The target was a phage protein from Bacillaceae.

Target sequence: MAYLTIDGKDYAARCDFAFDRTANEKYAKEDKNGDKSGGTLSIYLSLLNDDAAYLSAFWDCALAYLKKGKPSVEQIEEALAKIINEDETGNAADELIKEAFKTLDSAGFFKGKIRQHWKMIEKMAQPKKVSPNETPEMEAKRLEEDEANKEMLEMMKEAYNEKTGSTTTK

Starting minibinder: GLDELLKEIAEKAAKYIEEEVDGFDEEALEAADSMVSYMVELLLDDDDYSLDDIEQQMDNLVIIALDAYKFLKRKEKKKKQ

Structure prediction before any mutation:
Amino acid sequence: MAYLTIDGKDYAARCDFAFDRTANEKYAKEDKNGDKSGGTLSIYLSLLNDDAAYLSAFWDCALAYLKKGKPSVEQIEEALAKIINEDETGNAADELIKEAFKTLDSAGFFKGKIRQHWKMIEKMAQPKKVSPNETPEMEAKRLEEDEANKEMLEMMKEAYNEKTGSTTTK
Amino acid sequence: GLDELLKEIAEKAAKYIEEEVDGFDEEALEAADSMVSYMVELLLDDDDYSLDDIEQQMDNLVIIALDAYKFLKRKEKKKKQ
Repeated sequence: MAYLTIDGKDYAARCDFAFDRTANEKYAKEDKNGDKSGGTLSIYLSLLNDDAAYLSAFWDCALAYLKKGKPSVEQIEEALAKIINEDETGNAADELIKEAFKTLDSAGFFKGKIRQHWKMIEKMAQPKKVSPNETPEMEAKRLEEDEANKEMLEMMKEAYNEKTGSTTTK
Repeated sequence: GLDELLKEIAEKAAKYIEEEVDGFDEEALEAADSMVSYMVELLLDDDDYSLDDIEQQMDNLVIIALDAYKFLKRKEKKKKQ
């Protein structure tokens, strides 16, 4: 379970209903119908990509279950910045991202959605079908695109394993 | 239909790109459009998905495509270091 100390008080992350609601309200873009979804996925994938700016979004959502005494986004950002700037090793941002990602990835509330999203990500790396009238020029482009997509999936899986402590060395 | 879905995806991707990078990045938008279009083709080829199912996943498809683009740009950044 992830904790953040803000002004001498420890706060525990909670990744469920309030997290998801807050992520959609504050961290998702509106579609044409005014609906906002995908906020939790946006935070999840941004943390996977080592985007430290999304640490504040994670904690803003993870503390949304608090009815009284929830720290402001500004207080969260100040606490995170203090931890990062005071760390002599230079690793604090990476460790904070890793802990936030693991907390969200392991949350039972999100397990089904996360599994579904990885299935979609893995489909992105599937080789394209060969058209019946493919020219040599079309073949070269298809193979180049297939290789780039495969490499992207490999990079995403490596990032996942790095943060969760899993290995893909079969 | 499909043409309308792809236009909606392109518009949403542009919003994310405008807010995530300094100024407009046409290369990122083209990459995201290409990735989402490919994902839609693959999902439609899967008997378990209808166009309506894919439409409900539009936000997630855009988010996935943009994150994939960021990973590729991260690789380029690492090569320069």

No experiment stands behind these structures or binding outcomes; all are computed predictions.

## Design 1: A68P

A68P weakened the modelled interaction relative to the starting sequence, which remained the running best. Ala68, in the binder's third helix, had rested against target Met124 and Met152, whereas the proline variant could not be placed reliably. Proline lacks the amide hydrogen that a helix uses, so it probably distorted the backbone where it met these methionines.

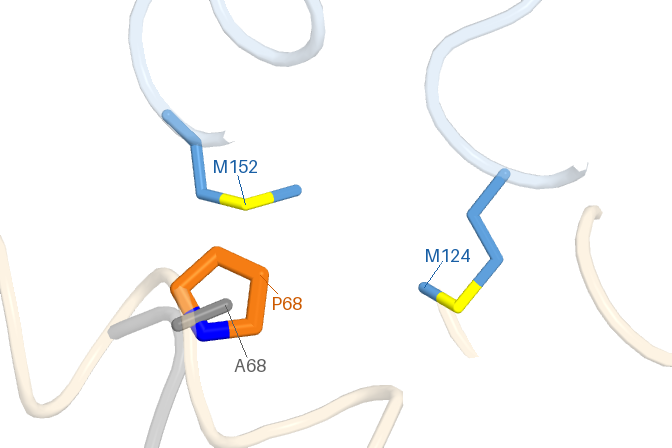
A68P beside target Met124 and Met152, with the old side chain in gray, the new one in orange and target residues in blue. Only one of the repeated predictions is pictured each time, with dashes for its possible hydrogen bonds; a bond that most other predictions lack is treated as absent in the text.

## Design 2: N60R/L61E/A68F

N60R/L61E/A68F came out behind in the prediction and was dropped. Along binder helix 3, Asn60 had touched target Leu41 and His117, Leu61 had met target Met120, and Ala68 had sat against target Met124 and Met152. No dependable bound arrangement emerged. New charges beside a largely nonpolar surface, or a ring in alanine's small space, could have been responsible, but the effects were not separated.

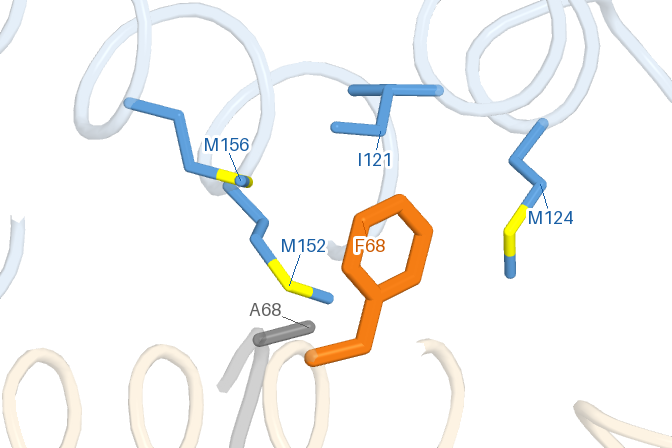
A68F with target Ile121, Met124, Met152 and Met156.

## Design 3: Y38F

Y38F left predicted binding about the same, and the running best kept its tyrosine. In binder helix 2, Tyr38 had hydrogen-bonded to the backbone of target Gln126, Pro127 and Lys128. Phenylalanine, lacking the hydroxyl, lost these bonds but still lay against target Lys128 and also met Met124. Elsewhere, binder Glu20 lost its hydrogen bond to target Tyr54. Added nonpolar contact may have offset the polar losses.

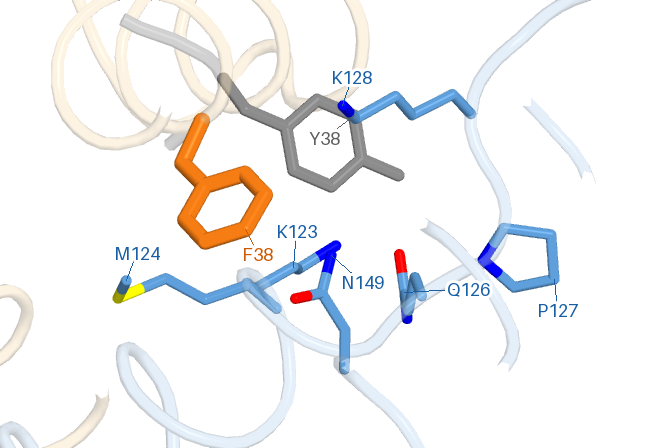
Y38F near target Met124, Gln126, Pro127 and Lys128.

## Design 4: F71L

F71L was predicted to impair binding and was not kept. From binder helix 3, Phe71 had spanned target Leu48, Asn49, Met155, Met156 and Ala159. With leucine, the binder's placement became uncertain. Hydrophobicity alone seemed insufficient here, perhaps because a smaller, branched side chain could not cover the patch as a flat ring did.

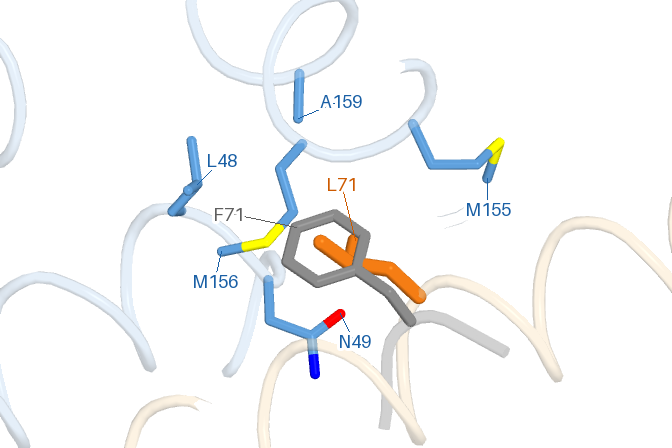
F71L among target Leu48, Asn49, Met155, Met156 and Ala159.

## Design 5: K75Y

With K75Y, the modelled interaction got stronger, and this design became the running best. Lys75, late in binder helix 3, had formed a salt bridge with target Glu151 and touched Met155. Tyrosine gave up both but still packed against target Glu151, while binder Leu72 gained contact with target Ala148. Exposed salt bridges often contribute little because water competes for the charges, so the ring and the adjacent packing may have been worth more.

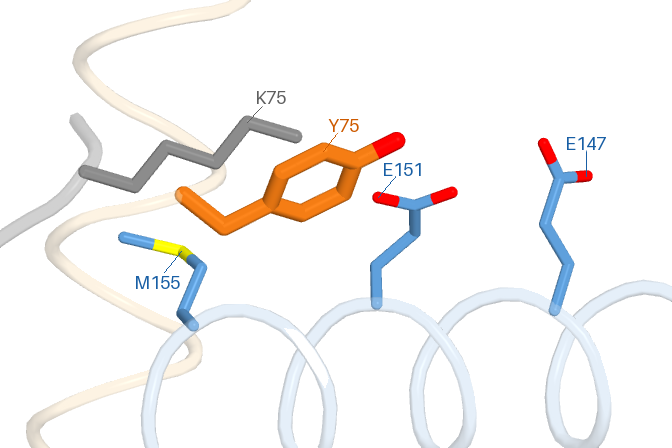
K75Y alongside target Glu147, Glu151 and Met155.

## Design 6: Y16E/N60F/I63Y

The prediction put Y16E/N60F/I63Y behind the running best, and none of these substitutions was retained. Tyr16, in binder helix 1, had leaned on target Lys29. In helix 3, binder Asn60 had met target Leu41 and His117, and binder Ile63 had fitted against target Gly38, Leu41 and Ser42. The variant gave no trustworthy complex. Crowding by the new rings was plausible, as was lost packing at position 16, but no single substitution could be blamed.

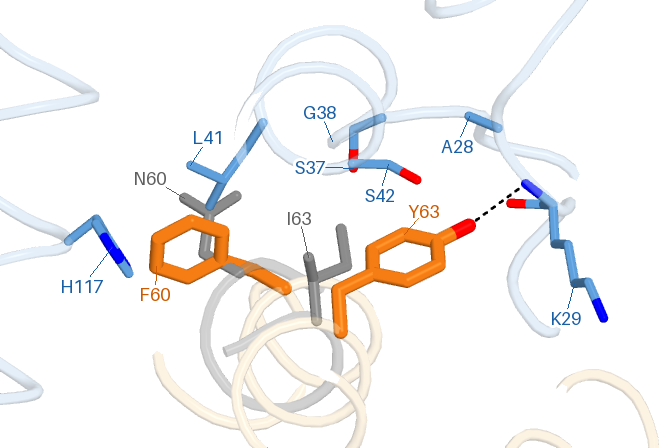
I63Y and N60F near target Gly38, Leu41, Ser42 and His117.

## Design 7: I63H

I63H made the modelled interaction much weaker and was discarded. Binder Ile63 had covered target Gly38, Leu41 and Ser42, where glycine's lack of a side chain allows helices to approach closely. The histidine variant found no well-defined position on the target. Its polar ring probably suited this close fit poorly, a reading consistent with the earlier design that included tyrosine here.

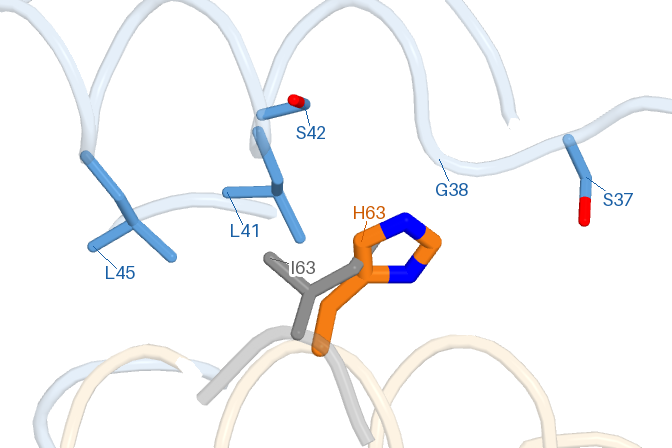
I63H facing target Ser37, Gly38, Leu41, Ser42 and Leu45.

## Design 8: L61F

L61F came out roughly level in the prediction, leaving the running best unchanged. Leu61, in binder helix 3, had only grazed target Met120 in that design, and phenylalanine made no consistent target contact. The position appeared peripheral, so a larger hydrophobic group had little to gain.

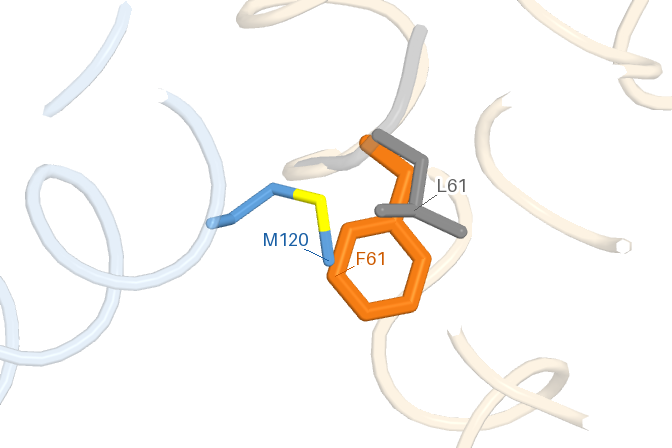
L61F shown with target Met120.

## Design 9: F71Y

F71Y was predicted to improve binding and joined K75Y in the running best. The binder's ring still met target Asn49, Met155 and Met156, but exchanged Leu48 and Ala159 for Met152. Binder Lys79 gained a salt bridge to target Glu144, while binder Arg74 lost its bridge to target Asp50 and binder Lys70 lost contact with target Asn49. Unlike leucine, tyrosine preserved a broad aromatic face, which generally suits methionine neighbors. These mixed changes did not clearly explain its advantage over phenylalanine.

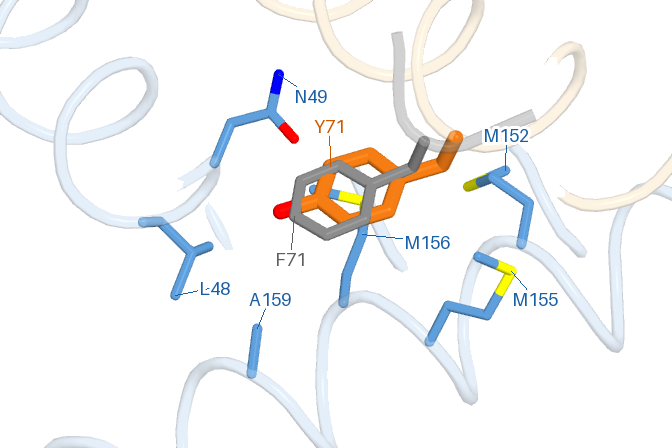
F71Y with target Leu48, Asn49, Met152, Met155, Met156 and Ala159.

## Design 10: I64L

I64L fell far behind in the prediction, so isoleucine stayed. Ile64, in binder helix 3, had nestled among target Leu41, Met120, Ile121 and Met124. With leucine, no convincing binding mode was found. These side chains have the same size but branch at different carbons, suggesting that this hydrophobic site demanded a particular shape.

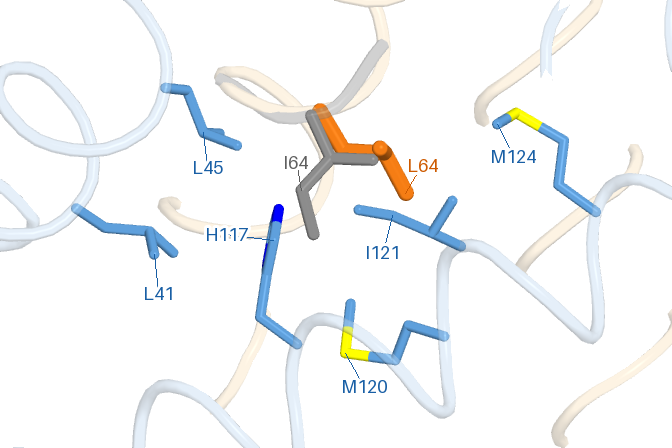
I64L amid target Leu41, Met120, Ile121 and Met124.

## Design 11: Y75S

After Y75S, the modelled interaction got weaker, and the running best retained Tyr75. That binder ring had lain against target Ala148 and Glu151, whereas serine hydrogen-bonded to Glu151 and touched Met155. Binder Lys79 switched its salt bridge from target Glu144 to Glu151, and binder Lys12 lost contact with target Asp31. Both lysine and serine had now offered target Glu151 a polar partner yet trailed tyrosine, which suggested that ring packing mattered more here.

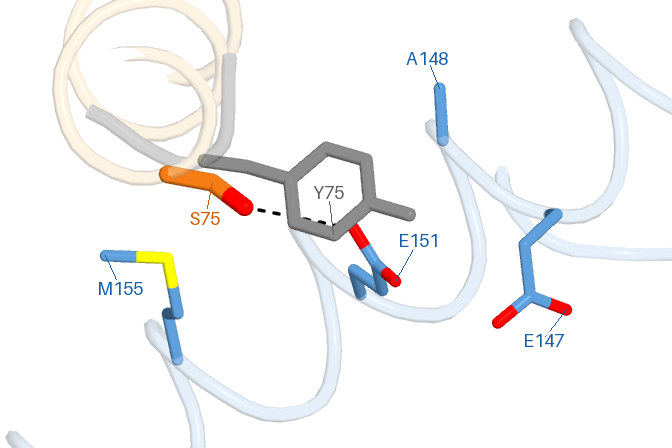
Y75S beside target Glu147, Ala148, Glu151 and Met155.

## Design 12: L61I/D67H/L72K

L61I/D67H/L72K came out ahead in the prediction, and all three helix 3 substitutions entered the running best. Binder Ile61 made no persistent contact where leucine had brushed target Met120. Binder His67 kept aspartate's contact with target Leu45 and added a hydrogen bond to Ser46. Binder Lys72 preserved leucine's packing with target Ala148 and Met152, adding a salt bridge to Glu145 and a hydrogen bond to Asn149.

Elsewhere, binder Leu42 reached target Met124, binder Tyr49 met target Lys123, and binder Tyr71 hydrogen-bonded to the backbone of target Leu48. Lysine's hydrocarbon stem and charged tip seemed well matched to its mixed surroundings, although no design isolated its contribution.

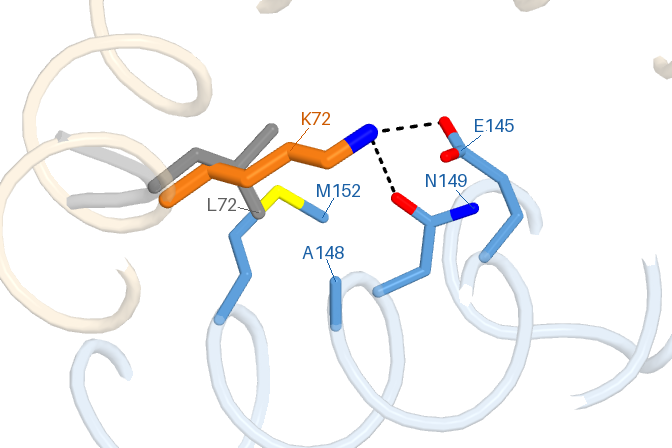
L72K with target Glu145, Ala148, Asn149 and Met152.

## Design 13: L42N

The modelled interaction got much stronger with L42N, which was carried into the running best. Leu42, near the end of binder helix 2, had simply rested on target Met124. Asparagine packed against target Met124 and Gln126 and hydrogen-bonded to the backbone of both. Its amide probably satisfied backbone groups that leucine could not.

Nearby, binder Tyr38 gained a hydrogen bond from its own backbone to target Lys128, plus contact with target Glu145, and binder Leu43 reached target Met124. These gains apparently outweighed the lost links from binder Lys15, Glu19 and Met39 to target Glu30, Lys29 and Met120, respectively.

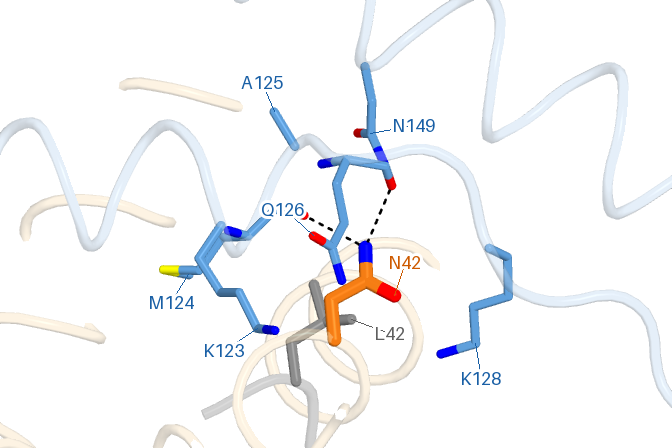
L42N beside target Lys123, Met124, Ala125, Gln126 and Lys128.

## Design 14: K12L

K12L was predicted to impair binding, so lysine was kept. In binder helix 1, Lys12 had touched target Asp31; leucine held that contact and added Lys29. Binder Lys15 and Glu19 also gained contact with target Lys29, and Lys15 bonded to the backbone of target Glu30. However, binder Glu20 lost its salt bridge to target Lys29, binder Asp45 its hydrogen bond to target Gln126, and binder Ile61 its contact with target Met120. Leucine may have been a poor neighbor for the charged target loop, though the contacts gave no clear explanation.

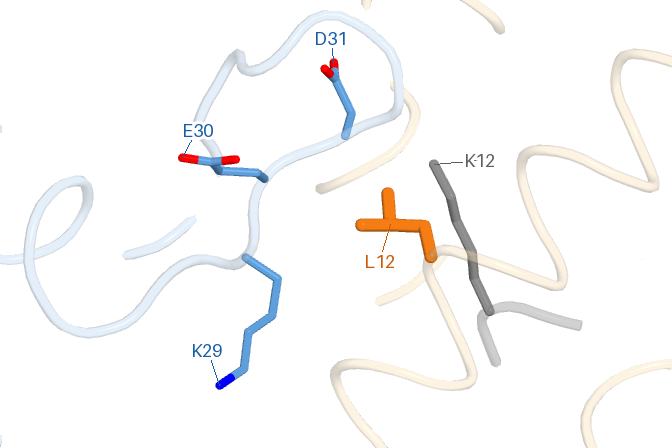
K12L next to target Lys29, Glu30 and Asp31.

## Design 15: M39S

M39S came out behind the running best in the prediction and was not adopted. At this site in binder helix 2, both methionine and serine touched target Met124. Binder Leu43 gained contact with target Met120, binder Asp45 a salt bridge to target Lys129, and binder His67 a hydrogen bond to target Ser46. Meanwhile, target Gln126 lost its packing with binder Asn42 and its hydrogen bond with binder Asp45, and binder Ile61 left target Met120. The small, polar serine may have supported this region less well than methionine.

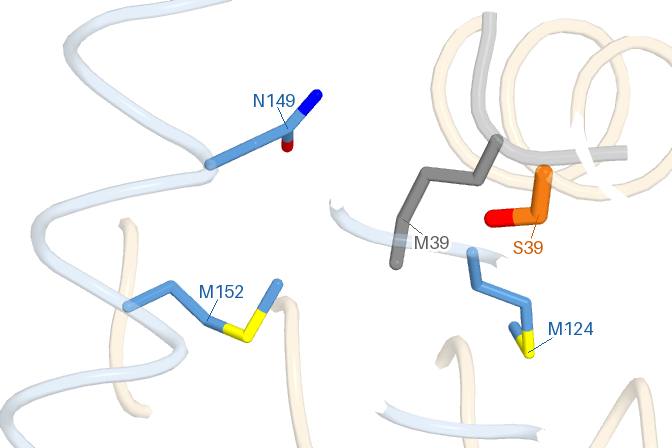
M39S near target Met124, Asn149 and Met152.

## The overall best

Design 13 was the overall best, carrying L42N/L61I/D67H/F71Y/L72K/K75Y. It came out far ahead of the starting sequence in the prediction, with a confidently modelled interface.

Final sequence: GLDELLKEIAEKAAKYIEEEVDGFDEEALEAADSMVSYMVENLLDDDDYSLDDIEQQMDNIVIIALHAYKYKKRYEKKKKQ

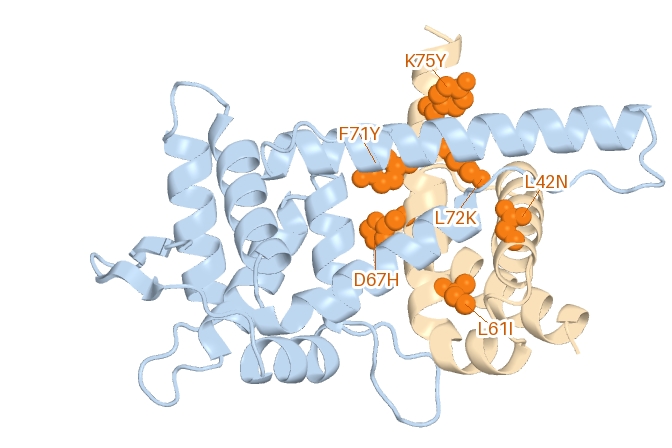
The whole final complex, with the target in pale blue, the binder in pale orange and side chains that differ from the start as orange spheres.

## What the predictions favored

The predictions favored a closely fitted nonpolar face on binder helix 3: isoleucines at 63 and 64 against the target surface around Leu41, Met120 and Met124, with alanine retained at 68. Farther along, they preferred tyrosine at 71 over the target's methionines, and at 75 beside target Glu151. Binder His67 and Lys72 combined packing with polar groups, but were supported only as a set with Ile61.

On binder helix 2, the predictions strongly favored asparagine at 42, bonding to the backbone of target Met124 and Gln126. They preferred methionine to serine at 39 and accepted either tyrosine or phenylalanine at 38. On helix 1, lysine at 12 fared better than leucine beside target Asp31.

The binder changes they most disfavored were histidine at 63 and even the conservative leucine at 64. They also argued against proline at 68 and against giving up the aromatic rings at 71 and 75.